The starting design is a nanobody that sits across several loops and a neighbouring helical stretch of its target, N-acetyldiaminobutyrate dehydratase from Hyphomicrobiales. Every structure and binding outcome here comes from computation, and none from experiment.

Target sequence: MTSSANVVRVIDTSSDCPEIPIIERNGRGRVVLWPGNGARFRSFQLISLTEGGSTIPLSHASDCVYYVISGTGRIVDLGGDGTSELVEGTMVHIDAGDSYRIETDARIEILGGPCPPDAAFYAGIAALEGAL

Starting nanobody: DVQLVESGGGLVQPGGSLRLSCAASGRTSSLIAMGWFRQAPGKEREFIGAILLKSGYTYYALSEKGRFTISRDNSKNTLYLQMNSLRPEDTAVYYCAASKGSLVPYAGYVAYWGQGTLVTVSS

Structure prediction before any mutation:
Amino acid sequence: MTSSANVVRVIDTSSDCPEIPIIERNGRGRVVLWPGNGARFRSFQLISLTEGGSTIPLSHASDCVYYVISGTGRIVDLGGDGTSELVEGTMVHIDAGDSYRIETDARIEILGGPCPPDAAFYAGIAALEGAL
Amino acid sequence: DVQLVESGGGLVQPGGSLRLSCAASGRTSSLIAMGWFRQAPGKEREFIGAILLKSGYTYYALSEKGRFTISRDNSKNTLYLQMNSLRPEDTAVYYCAASKGSLVPYAGYVAYWGQGTLVTVSS
């Protein structure tokens, strides 16, 4: 009959998270919280990599934070030559404009993204879904 | 508030080379990445490659190994695409693209486009 809007939003990452093409090898990148589903100050991608997995090179206009949910891997600073190990519970901060890549030899699941969201980064998805 | 203008397109013989330029103007300090796409007649735009502007790191579509090189003028507002060993299949409109974030290999995520420059590879 009628519907009512939820004021608290719960997102099931097993079903309603659009994929975006940020993976070079062996993994998935999914947007979880982004301007298209009502987030104004946060954006979160769920990045899941398996053996030999890697993101493409990434950079954002905003500071970016990740938290390692599980597994192990490394983050590569593409502006220099540094590599830092990632283990469960590691938090990563990436300055606006810095270039990076996330890689693993085994598996890693990591959640994070630019804060605040960079609308230009999501423009293709937002235009398709009418969010912006 | 960012404008991109390509130049350098034209007619070239198979096996030849061509260098495309893309001049960026406006609020260019907000840009994080620039890159190149192309669109052959009757086909979708396809990613060629990109540069992350702060680091200078370049990357390319897997299909474009070794023939094309992206560079940027140190005066910071011009992107180049050097194309070598050109083939008739490279005939397309070549587009400069820019973003305030990573430039993913999917045209629907691009924030700014140039108007394109035509490259024709023909005997």
């Amino acid at each position: 009959m009628t519907s009512s809007a939820n004021v608290v939003r719960v997102i099931d990452t097993s079903s309603d998270c659009p994929e975006i093409p940020i993976i070079e090898r062996n993994g998935r990148g999914r947007v979880v919280l982004w301007p298209g589903n009502g987030a104004r100050f946060r954006s979160f991608q769920l990045i899941s990599l398996t053996e030999g997995g890697s993101t493409i090179p990434l950079s954002h206009a905003s500071d970016c934070v990740y938290y390692v949910i599980s597994g192990t891997g490394r983050i590569v600073d593409l502006g220099g030559d540094g590599t830092s190990e990632l283990v469960e519970g590691t938090m990563v901060h990436i300055d606006a404009g810095d270039s990076y890549r996330i890689e693993t030899d085994a598996r890693i699941e990591i959640l994070g993204g630019p804060c605040p969201p960079d609308a230009a980064f999501y423009a293709g998805i937002a235009a398709l879904e009418g969010a912006l | 508030d960012v404008q991109l203008v390509e130049s350098g397109g034209g007619l070239v013989q198979p096996g030849g080379s061509l260098r495309l330029s893309c001049a960026a103007s406006g609020r260019t300090s907000s840009l994080i990445a620039m890159g190149w796409f192309r669109q052959a007649p009757g086909k979708e735009r396809e990613f060629i490659g990109a540069i992350l502007l702060k680091s200078g790191y370049t990357y390319y579509a897997l299909s474009e190994k070794g023939r094309f090189t992206i560079s940027r003028d140190n005066s910071k507002n011009t992107l180049y695409l050097q194309m070598n060993s050109l083939r008739p299949e490279d005939t397309a409109v070549y587009y400069c693209a820019a973003s305030k974030g990573s430039l993913v290999p999917y045209a629907g995520y691009v924030a700014y486009w140039g108007q394109g420059t035509l490259v024709t590879v023909s005997s």

Numbering runs sequentially along each chain, without an antibody scheme. In CDR1, binder I32 rests against target S59, H60 and A61. In CDR2, binder L52, Y57 and Y59 gather around target P57, with Y57 also reaching target L78. Polar links flank this cluster: binder K54 forms a salt bridge with target D98, while binder S55 and Y57 hydrogen-bond to target S99 and R101, respectively.

In CDR3, binder S102 hydrogen-bonds to the backbone of target S59, and binder V104, Y106 and Y109 surround target P21. On the helical side, Y109 also meets target G124 and I125, and binder G108 shares a backbone hydrogen bond with that G124. This design is the first running best, and all edits are to the binder.

## Candidate 1

With S55->T + K100->N + Y109->W, predicted affinity falls sharply. Threonine adds a methyl beside the hydroxyl that bonds to target S99, asparagine removes a charge near target A61, and tryptophan enlarges the ring lying against target P21, G124 and I125. Crowding is plausible, but no reliable pose emerges to show it.

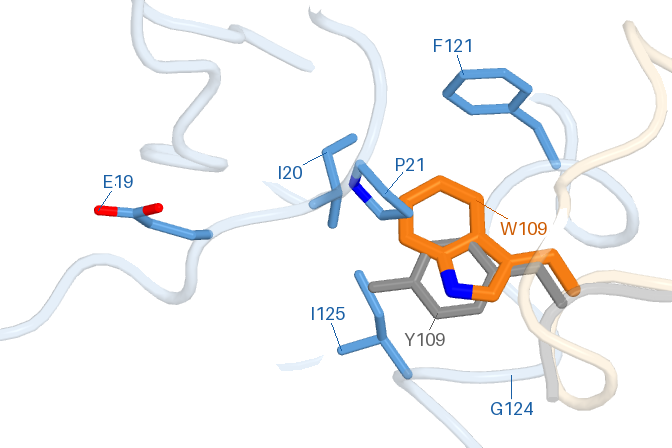
Y109->W is overlaid on the earlier pose near target P21, G124 and I125, with the old side chain gray, the new one orange and target residues blue. Here and below, any dashes link polar atoms that lie close in one sampled model; only those that persist from model to model count as bonds in the text.

## Candidate 2

S55->Q + Y109->W + A111->Y ranks far worse than the starting design, and the binder cannot be placed with confidence. Glutamine may be too long to reproduce serine's bond to target S99, while binder A111 has no persistent contact to build on. The recurring tryptophan looks suspect, but both times it accompanies an edit at binder position 55.

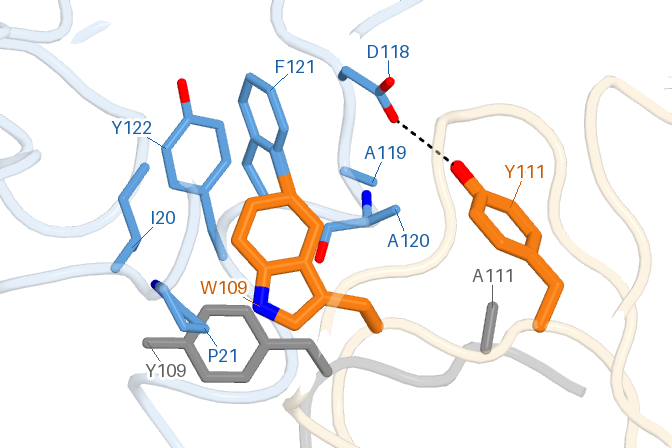
Y109->W + A111->Y is shown with target I20, P21 and D118 through Y122.

## Candidate 3

L52->F + S99->G + V104->I is predicted to improve binding. Binder F52 keeps leucine's contacts with target P57, S59 and S99 and adds target L58. Binder I104 stays on target P21 and also reaches F121. Binder S99, which only grazes target A120, becomes a glycine with no lasting contact.

The larger hydrophobic side chains probably fill spare room, though no edit can be credited alone. All three carry forward into the new running best.

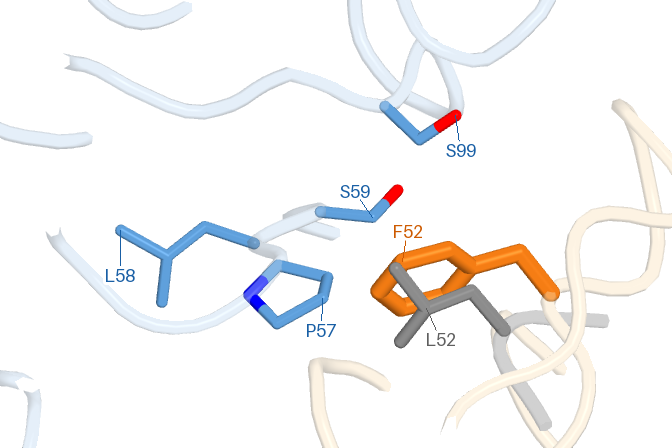
L52->F appears beside target P57, L58, S59 and S99.

## Candidate 4

After F52->D + K100->T + Y106->W, the modelled interface deteriorates severely, leaving no trustworthy pose. Aspartate brings a charge to where phenylalanine covers target P57 and L58, and burying an unpaired charge is usually costly. The bulkier ring beside target P21 or the lysine lost near target A61 could also contribute.

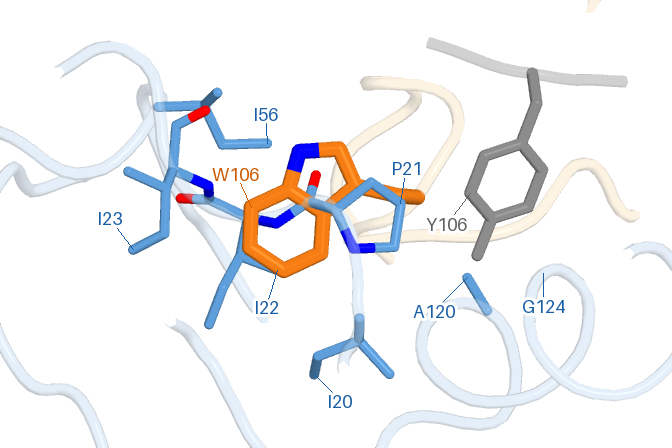
Y106->W is laid onto the earlier pose near target I20, P21, I22 and I56.

## Candidate 5

Predicted affinity decreases steeply with I32->S + S102->I. In the running best, binder I32 covers target S59 to A61, and binder S102 holds the target S59 backbone through both its own backbone and its hydroxyl. The edits shrink the first side chain and remove the hydroxyl from the second, which may explain why no convincing arrangement is found.

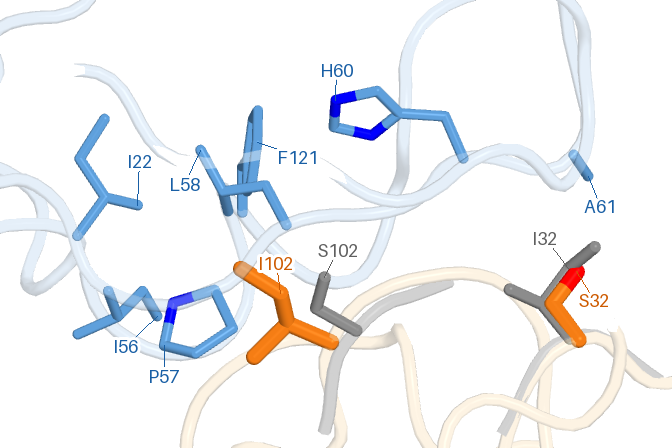
I32->S + S102->I is superimposed on the earlier pose beside target P57, L58, H60 and A61.

## Candidate 6

F52->R + Y57->A + Y109->R is predicted to impair binding greatly. Three aromatic side chains go at once: binder F52 from target P57 to S59, binder Y57 from target P57, L78 and R101, and binder Y109 from target A120 and A123, its partners in the running best. Charged arginines and a small alanine probably replace these rings poorly, although their own contacts are unresolved.

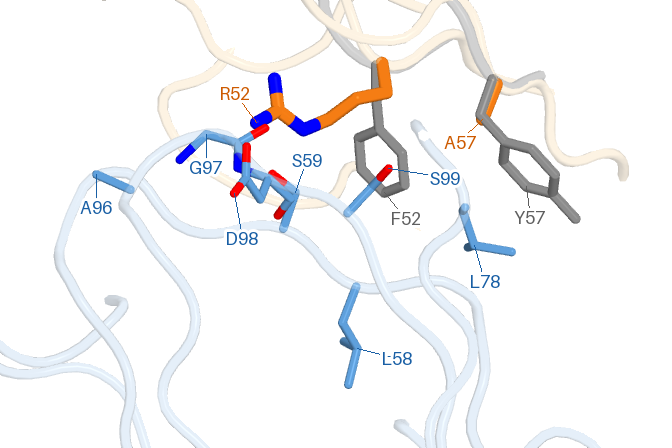
F52->R + Y57->A is drawn on the earlier pose with target L58, S59, L78 and S99.

## Candidate 7

The combination S55->L + Y59->F + S102->A ranks far worse and has no dependable pose. Each edit removes a hydroxyl. Those of binder S55 and S102 bond to target S99 and the target S59 backbone, whereas binder Y59 simply leans on target P57. The serine losses are therefore the likelier causes, though neither is isolated.

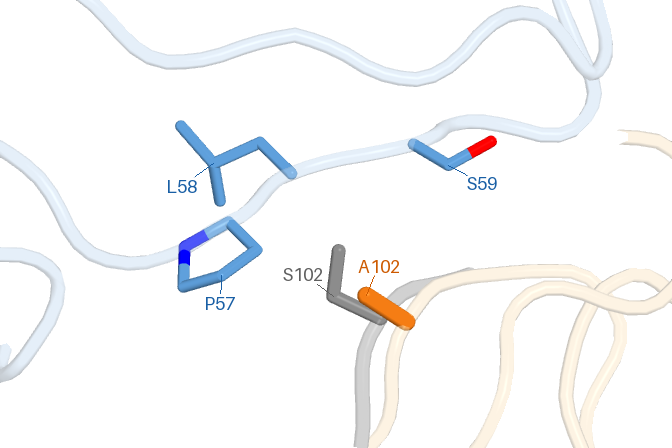
S102->A is overlaid on the earlier pose next to target P57, L58 and S59.

## Candidate 8

I104->V + P105->M leaves predicted affinity essentially unchanged. Valine gives up isoleucine's contacts with target P21 and F121, while methionine settles against target I56, which proline only brushes. Binder L103 also picks up target F121, and binder Y106 gains a hydrogen bond to the target P21 backbone. Gains and losses appear to cancel, and the edits are not kept.

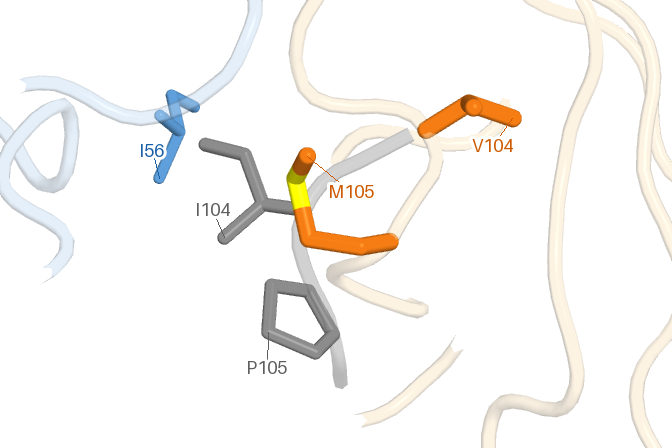
I104->V + P105->M is shown near target I56, with the old binder laid onto the new pose.

## Candidate 9

With G101->Y + S102->G, the modelled interface deteriorates badly, and the binder's position becomes uncertain. Binder G101 lightly touches target S59 and D118, where a tyrosine may not fit. Glycine at binder position 102 could still bond through its backbone to target S59, but it lacks the hydroxyl and may loosen the loop.

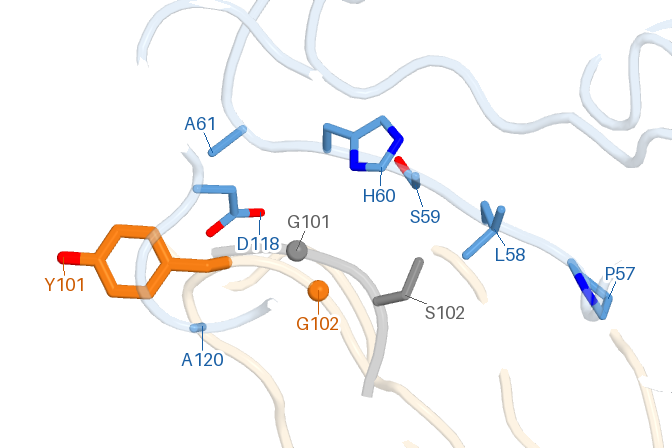
G101->Y + S102->G appears with target P57 through A61, D118 and A120.

## Candidate 10

Y59->L + G101->L makes predicted affinity fall a long way, with no credible pose. One leucine replaces a ring resting on target P57, and the other adds bulk near target S59 and D118. Binder S102 is intact this time, so the result fits a need for glycine at 101, but the lost ring could equally explain it.

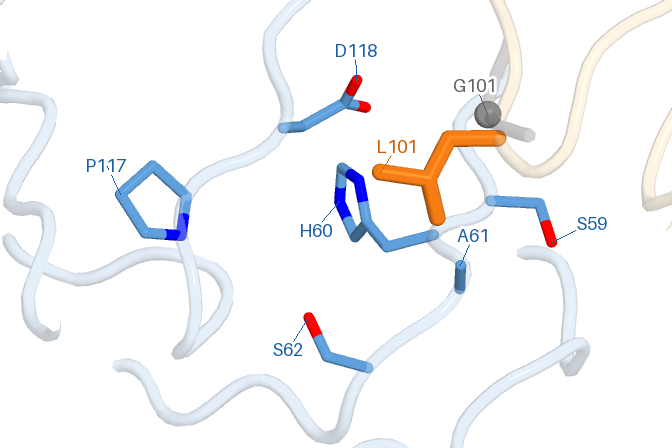
G101->L is placed on the earlier pose among target S59, H60, A61 and D118.

## Candidate 11

F52->M + K54->R ranks far worse than the running best. Methionine stays hydrophobic but lacks the flat face that phenylalanine presents to target P57 to S59. Arginine keeps the charge that pairs with target D98 but changes its reach and geometry. Without a reliable pose, the contacts do not explain why such mild substitutions cost so much.

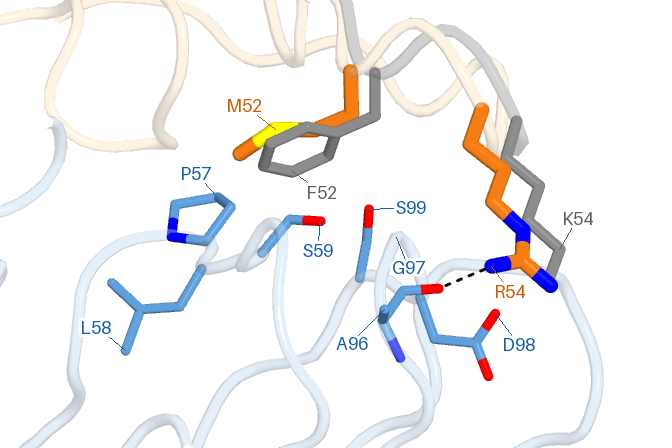
F52->M + K54->R is shown beside target P57 to S59 and A96 to S99.

## Candidate 12

Predicted affinity decreases with Y57->L + Y106->V, and the nanobody adopts a different pose. Binder L57 now meets target P35 and P117, in place of the tyrosine's partners P57, L78 and R101. Binder V106 holds no steady contact, whereas its predecessor lies on target P21. One or both tyrosines probably help set the original orientation.

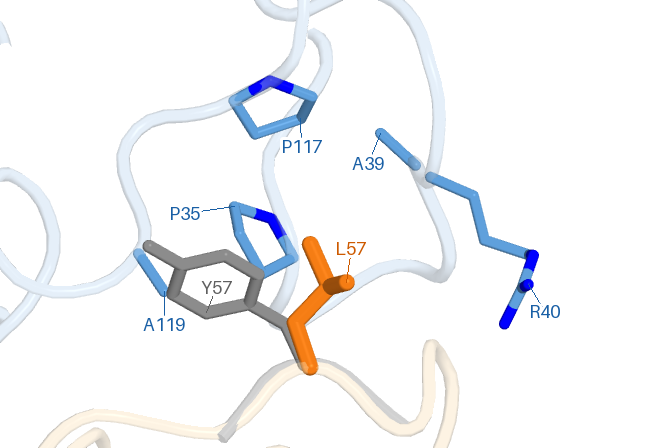
Y57->L is shown near target P35 and P117, with the old binder superimposed on the new pose.

## Candidate 13

F52->M + S55->H is predicted to impair binding severely, and no clear placement emerges. The ring over target P57 and L58 is lost again, while a bulky imidazole replaces the small hydroxyl bonded to target S99. Methionine is shared with candidate 11, which casts suspicion on it without separating it from its companion edits.

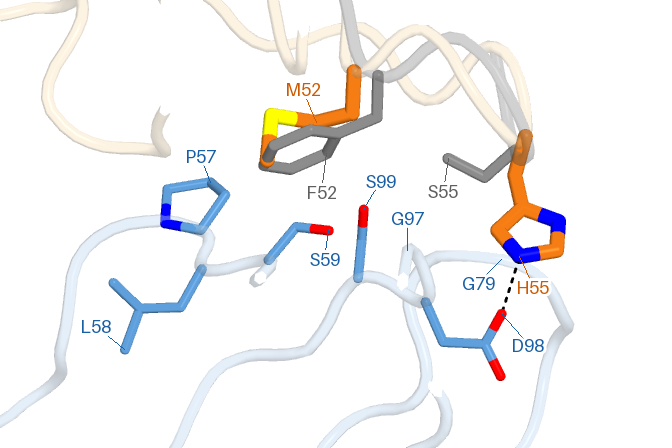
F52->M + S55->H appears among target P57, L58, S59, G79 and S99.

## Candidate 14

Y57->F + G101->Y + S102->Y brings a large fall in predicted affinity. Phenylalanine lacks the hydroxyl available for bonding to target R101, and two large rings arrive where CDR3 runs against the target S59 backbone. Such a close approach probably leaves little room, though the new pose is too uncertain to confirm a clash.

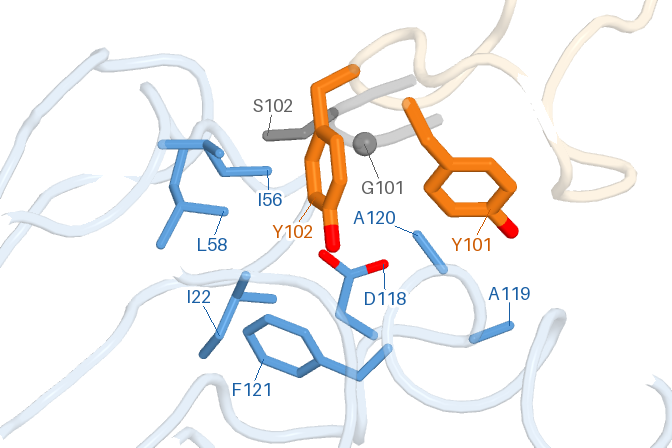
G101->Y + S102->Y is drawn with target I22, I56, L58, D118 and F121.

## Candidate 15

The modelled interface deteriorates greatly under Y57->N + Y109->N, with no settled pose. Asparagine can form hydrogen bonds, but it is short and offers little nonpolar surface. It seems unlikely to cover target P57 and L78 while reaching R101, or to replace the other ring against target A120 and A123.

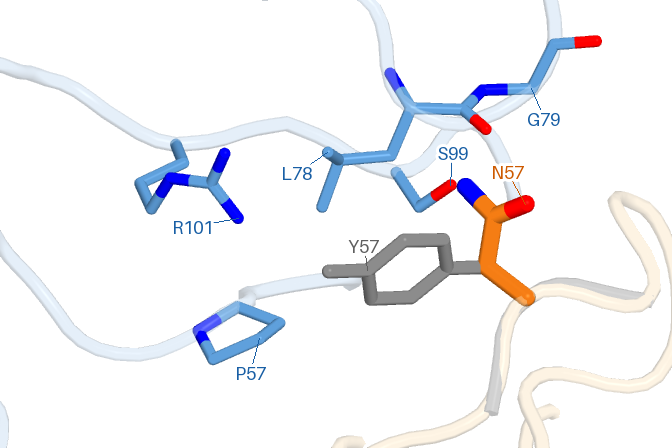
Y57->N is overlaid on the earlier pose beside target P57, L78 and R101.

## Candidate 16

S55->L + Y106->Q ranks far worse and cannot be positioned reliably. Leucine's side chain cannot hydrogen-bond to target S99, and glutamine substitutes a flexible polar group for the ring on target P21. Aromatic faces often stack well on proline, so both edits plausibly mismatch their surroundings.

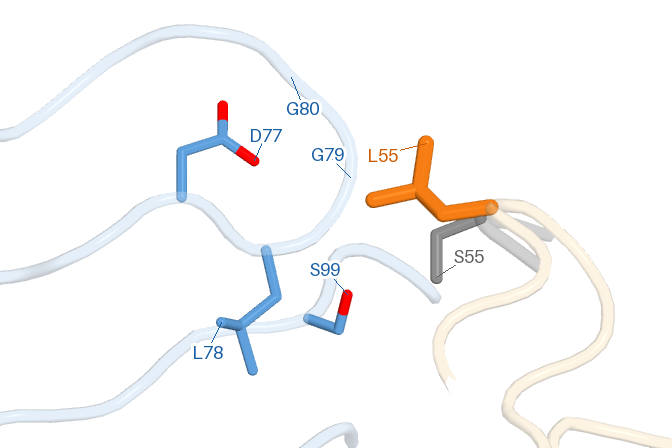
S55->L is laid onto the earlier pose near target L78, G79 and S99.

## Candidate 17

With K100->L + G108->E, predicted affinity rises. Binder L100 lightly touches target H60, A61 and D118, where lysine only skims A61. Binder E108 lies against target A127, whereas glycine just grazes target A123. No salt bridge appears for the glutamate, so any benefit may come from added surface or a change in loop shape.

Binder Y109 also shifts, now meeting target P21, F121, Y122, G124 and L128. The two edits cannot be judged separately, and both carry forward into the running best.

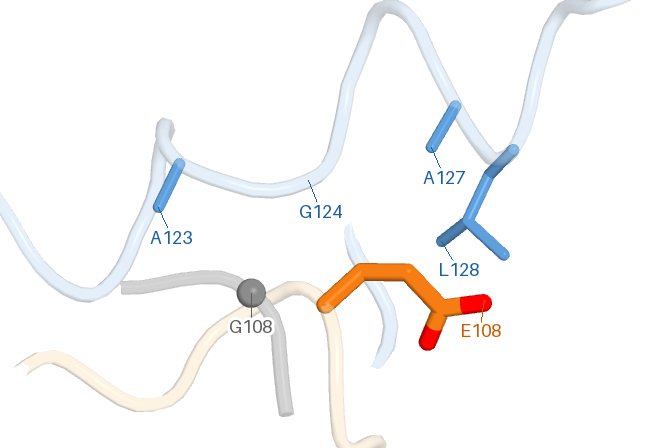
G108->E is shown with target A123, G124, A127 and L128.

## Candidate 18

F52->Y + Y109->L is predicted to impair binding heavily. Binder Y52 retains phenylalanine's contacts and adds a hydrogen bond to the target P57 backbone, and binder S102 gains one to target H60. However, binder L109 keeps only a faint touch on target G124, and binder I104 loses target F121. The lost packing probably outweighs the new bonds, although a cost from Y52 cannot be excluded.

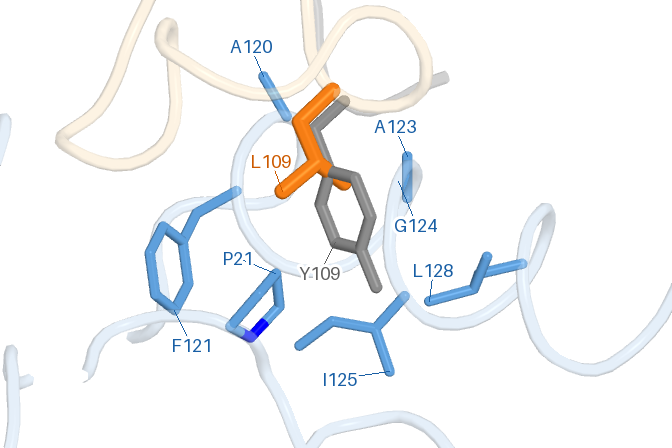
Y109->L appears among target P21, F121, G124 and L128.

## The final design and what the target wants

Candidate 17 is the best overall. It carries L52->F + S99->G + K100->L + V104->I + G108->E, ranks far better than the start and has a confidently predicted interface.

Final sequence: DVQLVESGGGLVQPGGSLRLSCAASGRTSSLIAMGWFRQAPGKEREFIGAIFLKSGYTYYALSEKGRFTISRDNSKNTLYLQMNSLRPEDTAVYYCAAGLGSLIPYAEYVAYWGQGTLVTVSS

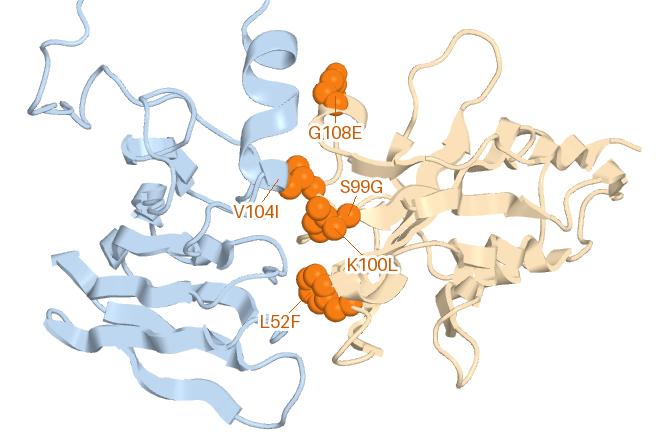
The whole final complex shows the target in pale blue and the binder in pale orange, with side chains that differ from the start as orange spheres.

The predictions favor hydrophobic coverage of two patches. Around target P57, they favor aromatic rings at binder positions 52, 57 and 59, with binder I32 covering target S59 to A61 nearby. Around target P21 and the helical stretch, they favor binder I104, Y106 and Y109, with E108 reaching target A127 and framework L62 meeting target E24. Binder G99 and L100 belong to the preferred combination despite little direct contact, and positions 104 and 105 tolerate some hydrophobic exchange.

Polar contacts appear to need a precise fit. The favored set is binder K54 for target D98 and the A96 backbone, binder S55 for target S99, binder Y57 for target R101, and a compact binder G101 and S102 along target S59.

The predictions disfavor bulk at binder positions 55, 101 and 102, loss of the serine hydroxyls at 55 and 102, and replacement of the interface rings with charged, small or aliphatic side chains. Candidates with tryptophan at 106 or 109 also fare poorly. Because every candidate combines edits, these preferences are inferences, but together they favor modestly extending the packing while preserving the existing rings and side-chain polar links.